# Designing a minibinder against an Alteromonas SprT-like protein

How can a small protein grip a surface that mixes positive charge, hydrophobic patches and exposed backbone? Charges need partners, nonpolar surfaces need close-fitting cover, and backbone hydrogen bonds need precise alignment. That was the problem posed by an SprT-like domain-containing protein from Alteromonas stellipolaris, approached here with a 64-residue minibinder.

Target sequence: MITYEYIEQEYNKALEHAYGLIPARNWSSLPTSLVLTNSPRRLGIANESTGEVSINARYKNTTAYTSLRNTIFHELAHFCVGTHNNHNKVFKRVLSRFTAHFEVDKSELQQLIQQVDFKWHVVAHLENGHVHEIGGVHRKTKIYAEYPHYRPNAIHTIKGVKVLRYEYRQNR

Starting binder: MNNRVPVQFYGRLLFFNPDVTVTDPELAGYSPGTRQILLQAEEEGEELDEEEAEELDELVRSVQ

Predicted starting complex, target first:
């Protein structure tokens, strides 16, 4: 399973690999440290001003090995080309070089959801009287809580049946 | 009870429910899953530009 020590080892291995492809003197800026983050939406963050590579702590206690490695390379590519490039062609080319021989198992992403302790789950009340499970959420959002008023002419259907409203149910 | 499909889009972990279809004229060019993600990103203040939205749509279509 992934531990903090495993994340640190993978970071160092990925950095060594990346420097082997593009020498450090040719990078826009150099990462100087690895930290963990509890960001609800970001799996990784590259902060050029601090030199920090942040990796989401939710990787811990999972077997999402290929997703972790890919995320690390993603942040290293940002350091290499400079974050002002966002995800343009320059960034994409460098990322492709870093990851050329590393496959990603997309099924690992389910482990990152299943490790999340959602406060709420959402159900949809359908026009036919049925109740349909939507899934867990971290917070209430307008797309469900204010449906259909969050946007003019908003219509949601589930398997062709109109949604009348959503209901948040507390998991804890 | 997790019906959502996760998508990793660059450094972000995004989700859509494959059973829900959003009908909106401004989003009609995108797949149903992409429409959900775009609306969620807009609410969170992390909007995608047109090029990013098109790239996301290609990714979402590949996992549906």
């Amino acid at each position: 399973m992934i531990t903090y020590e495993y994340i640190e080892q993978e970071y160092n291995k990925a950095l060594e690999h990346a420097y082997g492809l593009i020498p450090a003197r040719n990078w826009s800026s150099l990462p100087t440290s690895l930290v963990l983050t509890n960001s609800p939406r970001r799996l990784g963050i590259a902060n050029e001003s601090t030199g920090e590579v942040s990796i989401n702590a939710r990787y811990k206690n999972t077997t999402a090995y290929t997703s972790l490695r890919n995320t690390i390379f993603h942040e290293l590519a940002h350091f290499c080309v400079g974050t002002h490039n966002n995800h343009n062609k320059v960034f994409k080319r460098v990322l492709s070089r870093f990851t050329a021989h590393f496959e990603v198992d997309k099924s690992e992403l389910q482990q990152l959801i299943q490790q999340v302790d959602f406060k709420w789950h959402v159900v949809a009340h359908l026009e036919n009287g049925h109740v349909h499970e939507i899934g867990g959420v971290h917070r209430k959002t307008k797309i469900y809580a204010e449906y259909p008023h969050y946007r003019p002419n908003a219509i949601h259907t589930i398997k062709g049946v109109k949604v009348l409203r959503y209901e948040y149910r507390q998991n804890r | 009870m997790n019906n959502r499909v996760p998508v990793q889009f660059y450094g972000r972990l995004l989700f859509f429910n494959p059973d829900v279809t959003v009908t909106d004229p401004e989003l009609a060019g995108y797949s149903p899953g992409t429409r959900q993600i775009l609306l969620q990103a807009e609410e969170e203040g992390e909007e995608l530009d047109e090029e990013e939205a098109e790239e996301l749509d290609e990714l979402v279509r590949s996992v549906q």

All structures here were predicted, and every binding outcome was computed from those models rather than measured. Each variant was built from, and compared with, the best design so far, called the baseline. Mutations always refer to the binder.

## 1. L13M + L39A + E46Q

This variant was predicted to bind the target worse than the baseline. In the starting binder, Leu13 touched target Leu43, Leu39 lay against target Ile143, Tyr150 and Arg151, and Glu46 formed a salt bridge with target Arg42. Lost packing or charge pairing could have contributed, but the variant had no reliable pose to inspect.

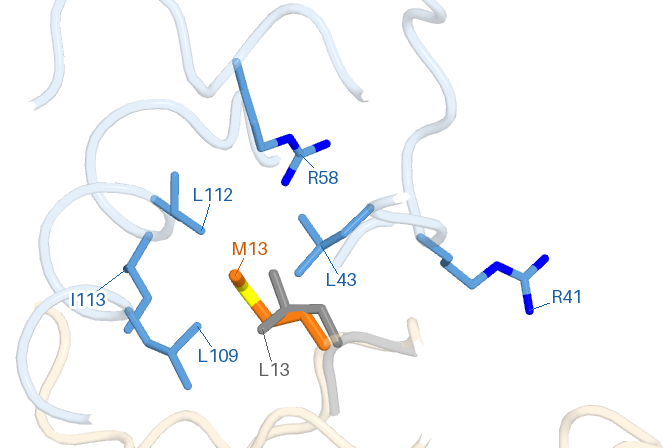
L13M near target Arg41, Leu43 and Ile113, with the old side chain gray, the new one orange and target residues blue. Dashes in these pictures mark polar contacts in a single prediction; the text counts only contacts that most of the models share.

## 2. G11E + R12M + E44W

Against the baseline, this variant lost out in predicted binding. Its placement was uncertain. Binder Gly11 had made a backbone hydrogen bond with target Leu43, Arg12 had rested on target Arg42, and Glu44 had paired with target Arg41 and Arg139. Replacing glycine may have strained the loop, while tryptophan could not preserve salt bridges.

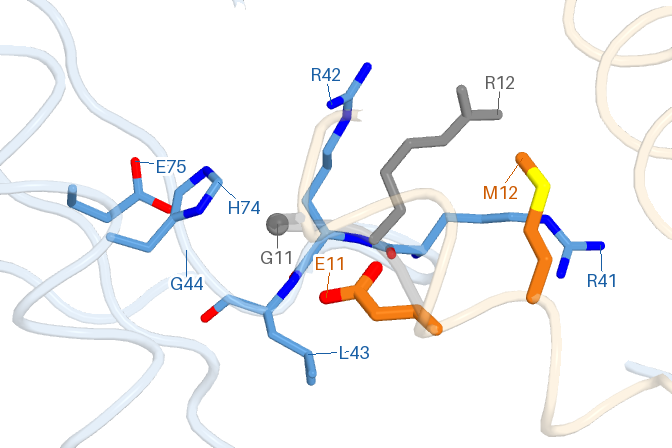
G11E + R12M near target Arg42 and Leu43, with the variant laid onto the baseline pose.

## 3. D19R + E55K

The prediction classed this pair as affinity-reducing. Binder Asp19 had hydrogen-bonded to target His132, and Glu55 had paired with target Lys92. No dependable pose emerged, but both mutations reversed a charge, and Lys55 might have repelled its former partner.

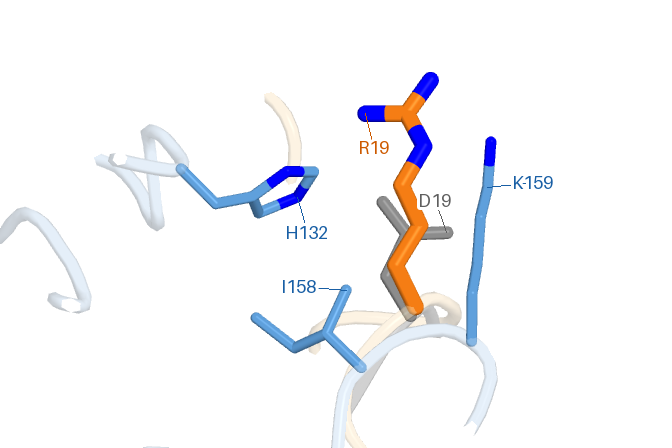
D19R beside target His132, Ile158 and Lys159.

## 4. P6E + E43R + L59I

This variant was a step back in modelled binding, and its pose was unresolved. Binder Pro6 had nestled against target Leu109, Gln110 and Ile113, Glu43 had contacted target Thr141 and Lys142, and Leu59 had only grazed target Lys106. Acid on a largely hydrophobic patch and arginine beside lysine were both plausible liabilities.

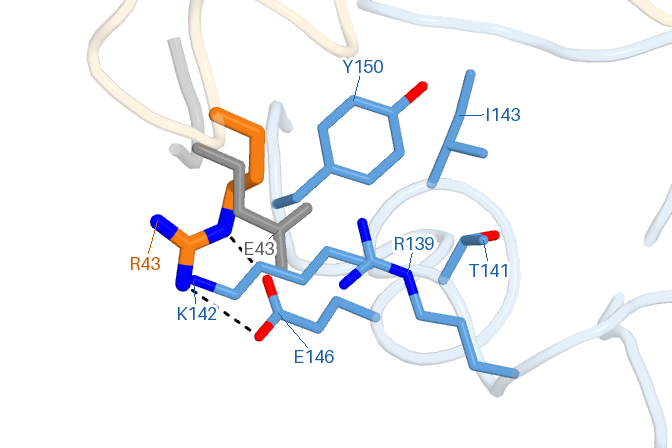
E43R near target Arg139, Thr141 and Lys142.

## 5. V7K + D19E

This pair deserved a look because it greatly impaired predicted binding. Binder Val7 had only brushed target Leu109, and Glu19 retained the charge of the aspartate that bonded to target His132. The longer acid may have fitted poorly, or lysine may have disturbed the binder's first strand. Without a credible pose, the size of the loss went unexplained.

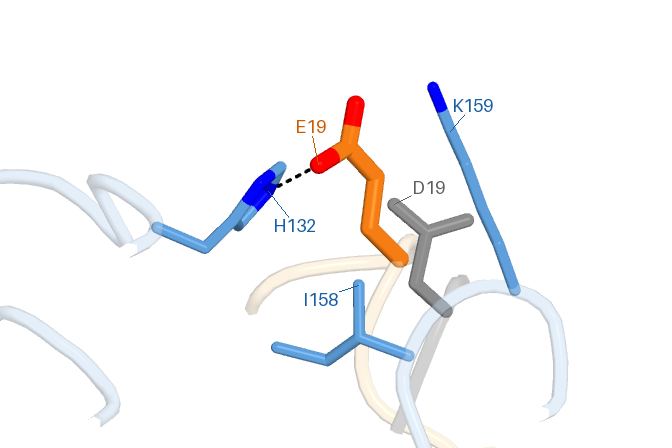
D19E beside target His132, Ile158 and Lys159.

## 6. Y10F + L13F + E43R

This variant was expected to bind less well, and could not be placed with confidence. Binder Tyr10, which had touched target His74, His87 and Phe91, lost its hydroxyl, and position 13 grew bulkier beside target Leu43. Arg43 again brought positive charge to a position near target Lys142, making it a suspect, though never an isolated one.

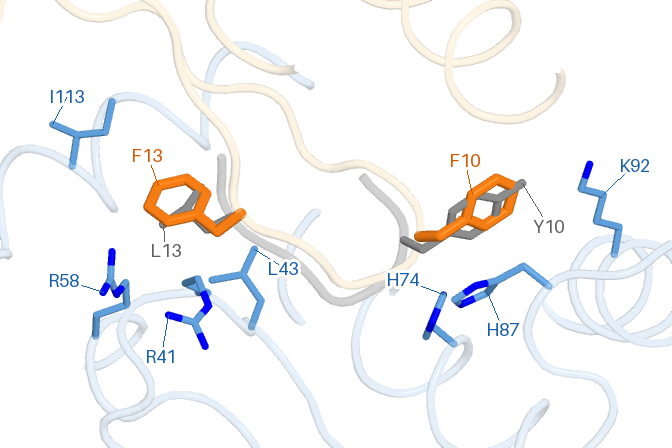
L13F + Y10F with target Leu43, His74, His87 and Ile113.

## 7. E26A + L39F + E43V

In predicted binding, this variant and the baseline roughly tied. Binder Ala26 gave up the salt bridge to target Arg151. Phe39 kept target Ile143 but traded Tyr150 and Arg151 for His156, while Val43 shifted to target Ile143 and Tyr144. New hydrophobic packing may have offset lost polar contacts.

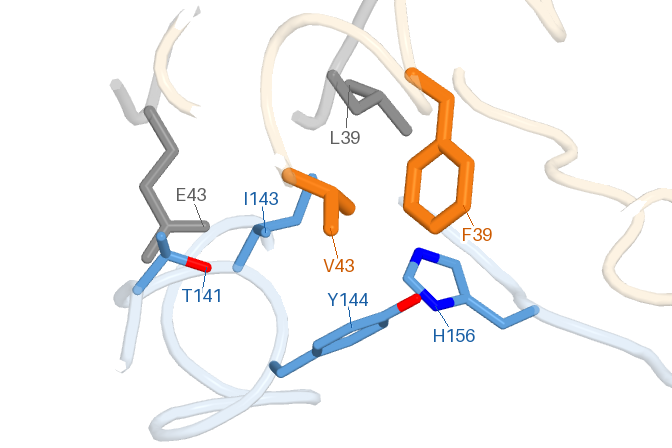
E43V + L39F near target Ile143, Tyr144 and His156, with the old binder laid onto the new pose.

## 8. R12K + D24K + S62R

These mutations were computed to be about affinity-neutral. Binder Lys12 stayed near target Arg42, and Arg62 approached target Lys106. Lys24 forfeited the salt bridge to target Arg151 but leaned on Asn153 and Ala154, while binder Glu26 switched from Arg151 to Asn153. The pairings with Arg151 therefore looked negotiable.

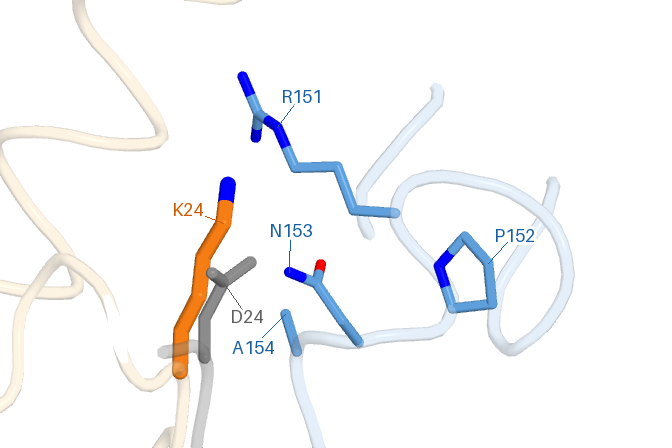
D24K near target Arg151, Asn153 and Ala154.

## 9. R4W + F15P

This variant marked a large improvement in predicted binding and became the baseline. Binder Trp4 kept the hydrogen bond to the backbone of target Gly136 and added packing against Ile134 and Gly135. Glycine leaves the backbone uncovered, offering a flat surface that suits an indole ring.

Binder Pro15 touched target Ile113, as phenylalanine had, and Gln8 lost its hydrogen bond to target Ser67. Tryptophan offered the more visible explanation for the gain, but proline might have helped by restricting the backbone.

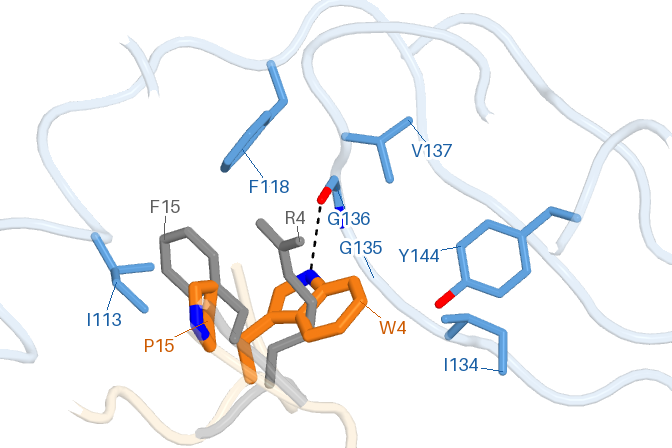
R4W + F15P near target Ile113, Ile134, Gly135 and Gly136.

## 10. L13I + T21E + T23E

This combination was instructive for leaving modelled binding about unchanged, and it was not kept. Binder Ile13 retained the backbone bond to target Arg41 and extended its packing to Arg41 and Ile113. Glu21 and Glu23 preserved backbone bonds to target Thr157 and Ile155, respectively. Strand pairing uses main-chain atoms, which probably explained the tolerance.

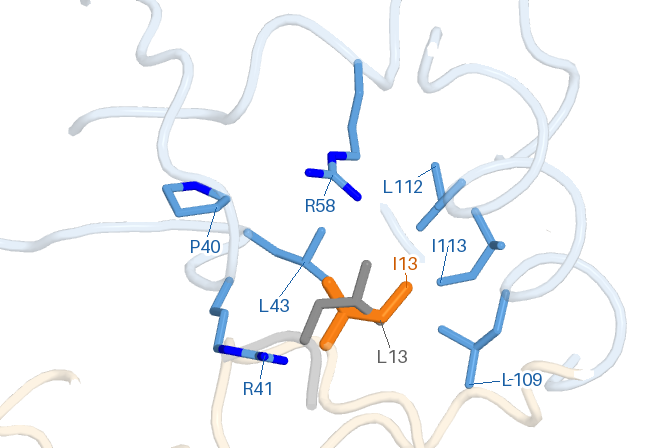
L13I among target Arg41, Leu43, Leu112 and Ile113.

## 11. T21V + L39W

This variant was predicted to bind more weakly. Binder Val21 kept its backbone bond to target Thr157. Trp39 retained leucine's partners and also reached target Ala154 and His156, while binder Asp24 stopped packing against target Arg151. The contacts did not clearly explain the decline: touching more surface did not guarantee a better fit.

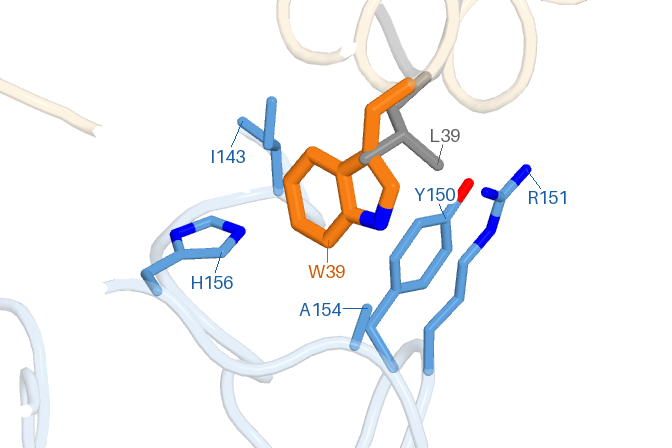
L39W near target Ile143, Tyr150, Arg151 and His156.

## 12. E44D + E46R + E52H

Here the predicted binding advantage went to the variant, which became the baseline. Binder Asp44 paired with target Arg139 instead of Arg41. Arg46 abandoned glutamate's salt bridges to target Arg41 and Arg42, and His52 remained peripheral.

Elsewhere, binder Asn2 gained a hydrogen bond to the backbone of target Ile113, Trp4 packed against that residue, and Leu13 reached target Leu109. The binder may have settled into a better position, though no single mutation could be credited.

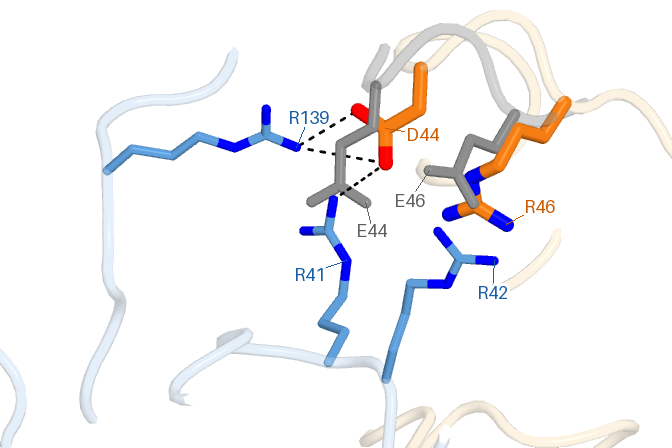
E44D + E46R near target Arg41, Arg42 and Arg139.

## 13. Y10S + T23H + Q40W

This set was predicted to be strongly affinity-reducing. Binder Ser10 kept only target His87, losing tyrosine's contacts with His74, Phe91 and Lys92. His23 added contacts with target Thr157, and Trp40 spread onto target Thr141 and Tyr144. Those gains apparently could not offset the missing ring and the loss of binder Asn2 and Trp4 contacts with target Ile113.

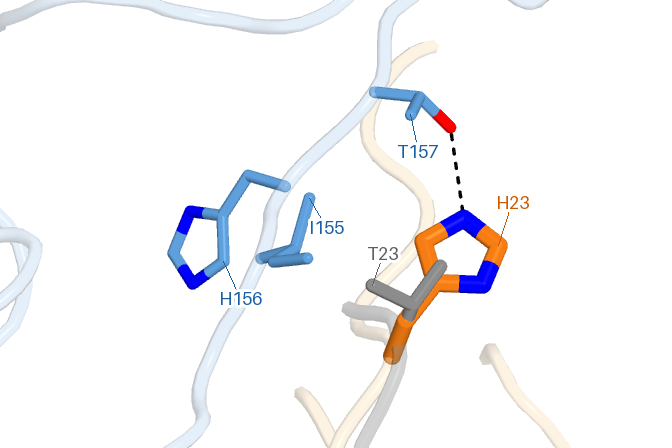
T23H beside target Ile155, His156 and Thr157.

## 14. M1L + L13M + D19Q

This variant fell far below the baseline in computed binding. Binder position 1 stayed marginal, Met13 lost target Leu109, and Gln19 still hydrogen-bonded to target His132 but no longer packed against it. Binder Asn2 and Trp4 also let go of target Ile113. Small losses may have accumulated, although they did not obviously account for so large a drop.

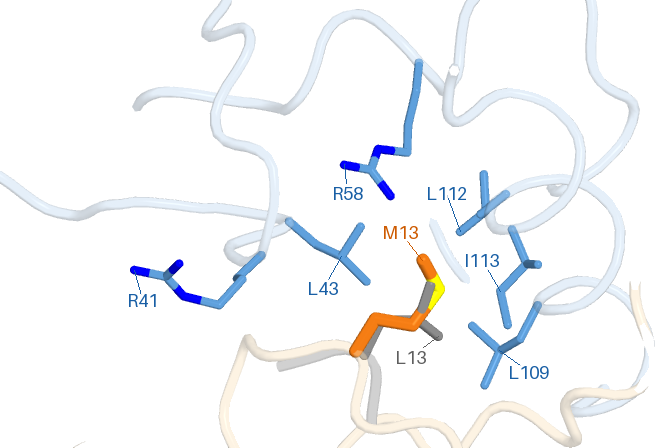
L13M among target Leu43, Leu109, Leu112 and Ile113.

## 15. W4T + N17Y

This pair merited attention because it sharply weakened predicted binding. Binder Thr4 kept the hydrogen bond to target Gly136 but surrendered packing on Ile113, Ile134 and Gly135. Tyr17 exchanged asparagine's backbone partner, target Ile134, for Gly136, and covered Ile134, Gly135, Val137 and Tyr144. An aromatic ring from another position apparently could not replace Trp4, though Tyr17 may have carried its own cost.

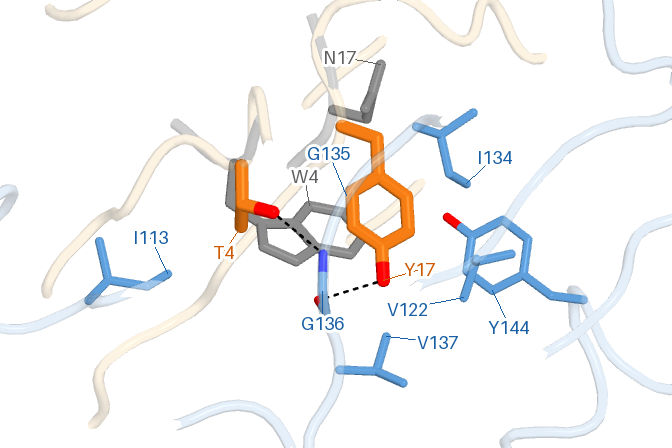
W4T + N17Y near target Ile113, Ile134, Gly135 and Tyr144.

## 16. R12Y + N17D + L59F

This variant was expected to bind far worse and had no trustworthy pose. Binder Arg12 had lain against target Arg42, Asn17 had bonded to the backbone of target Ile134, and Leu59 had touched target Lys106. If asparagine donated that hydrogen bond, aspartate could not have replaced it, but the added rings were also possible causes.

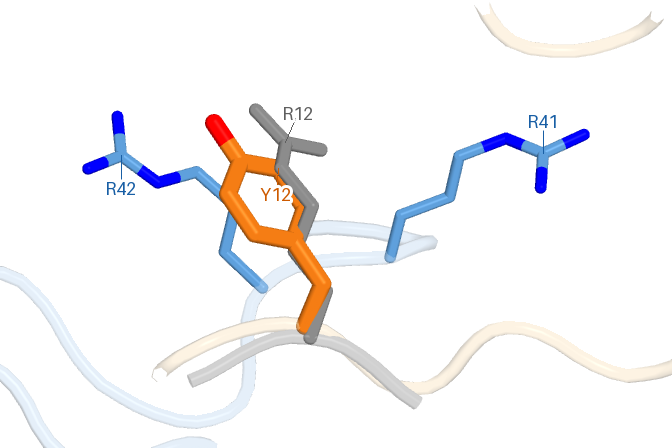
R12Y beside target Arg41 and Arg42.

## 17. W4R + E55K

The comparison in predicted binding heavily favored the baseline. The variant's position was uncertain. Restoring binder Arg4 removed the ring that had covered target Ile113, Ile134 and Gly135, while Lys55 again removed the acidic partner of target Lys92. Either change could have mattered.

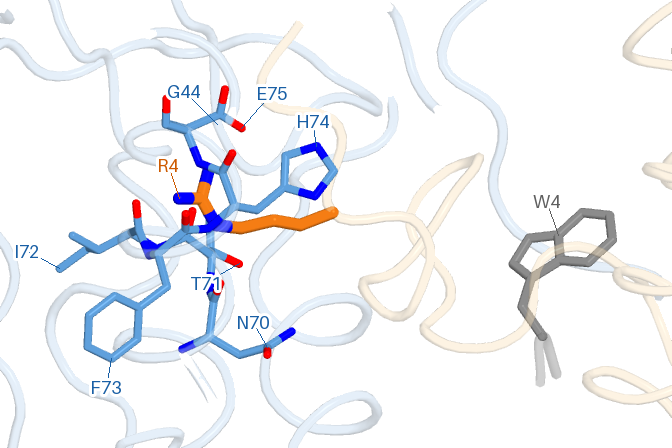
W4R with target Asn70, Thr71 and His74, the variant laid onto the baseline pose.

## 18. L27Q + Q40H + L59F

The models marked this combination as strongly affinity-reducing. Binder Gln27 lost a slight touch on target Arg151, His40 kept target Ile143 and added a hydrogen bond to Tyr144, and Phe59 drew back from target Lys106. These local changes explained little, but the contacts that binder Asn2, Trp4 and Leu13 had gained in variant 12 disappeared, suggesting a wider shift.

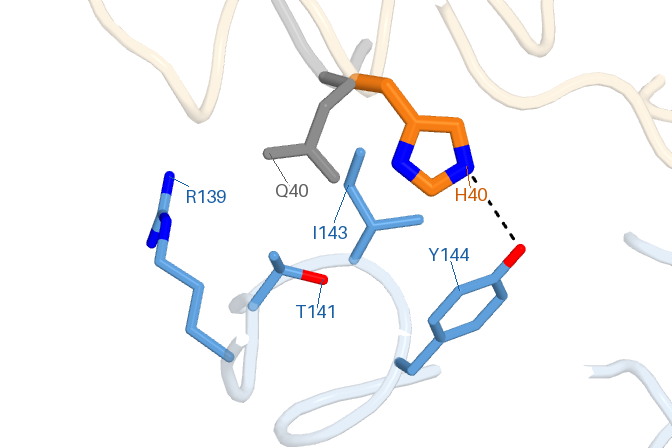
Q40H near target Thr141, Ile143 and Tyr144.

## 19. Y10W + D19G + L39Y

This variant was a regression in predicted binding. Binder Trp10 and Tyr39 kept their predecessors' partners, whereas Gly19 lost its hold on target His132. That loss may have contributed, along with the departure of binder Asn2 and Trp4 from target Ile113.

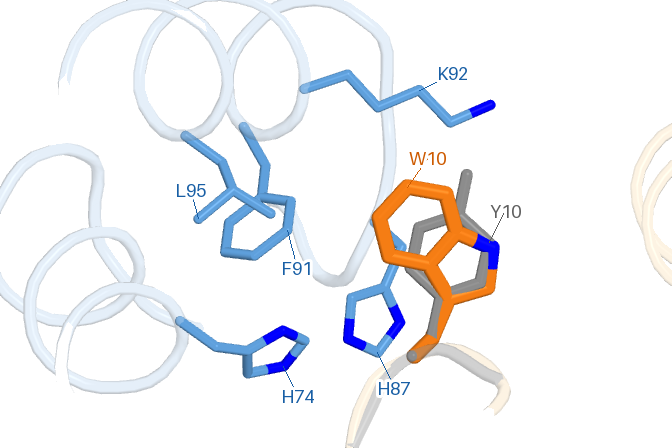
Y10W among target His74, His87, Phe91 and Lys92.

## What the predictions favored

The best design was variant 12, carrying R4W + F15P + E44D + E46R + E52H. It had a confidently modelled interface and was predicted to bind far better than the starting binder.

Final binder: MNNWVPVQFYGRLLPFNPDVTVTDPELAGYSPGTRQILLQAEEDGRELDEEHAEELDELVRSVQ

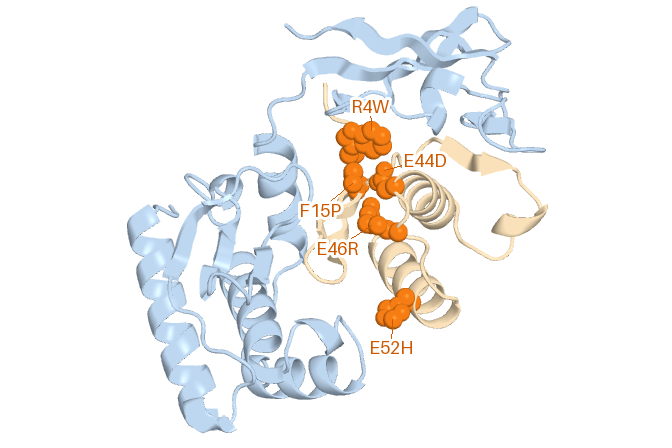
The final complex, with the target pale blue, the binder pale orange and side chains that differ from the start as orange spheres.

Because mutations always came in groups, preferences at single positions remained inferences. The predictions favored a large aromatic at binder position 4, covering target Ile113, Ile134 and Gly135. Binder Pro6, Pro15 and a branched aliphatic residue at 13 supplied further packing around target Ile113, while Tyr10 covered target His74, His87 and Phe91.

Backbone bonds tied binder Gly11 and Leu13 to target Leu43 and Arg41, and binder positions 21 and 23 to target Thr157 and Ile155, where glutamate side chains were tolerated. The favored polar contacts were short side chains at binder 17 and 19, with Asn17 meeting target Ile134 and Asp19 meeting His132, and acids at binder 44 and 55 facing target Arg139 and Lys92. Salt bridges from binder positions 24, 26 and 46 appeared dispensable.

The predictions argued against removing the rings at binder 4 or 10, replacing Asn17 or Asp19, and placing methionine at 13, arginine at 43, lysine at 55 or phenylalanine at 59. No variant with extra bulk at 39 or 40 improved on its baseline. Overall, the models favored snug hydrophobic packing around target Ile113, held in register by backbone hydrogen bonds.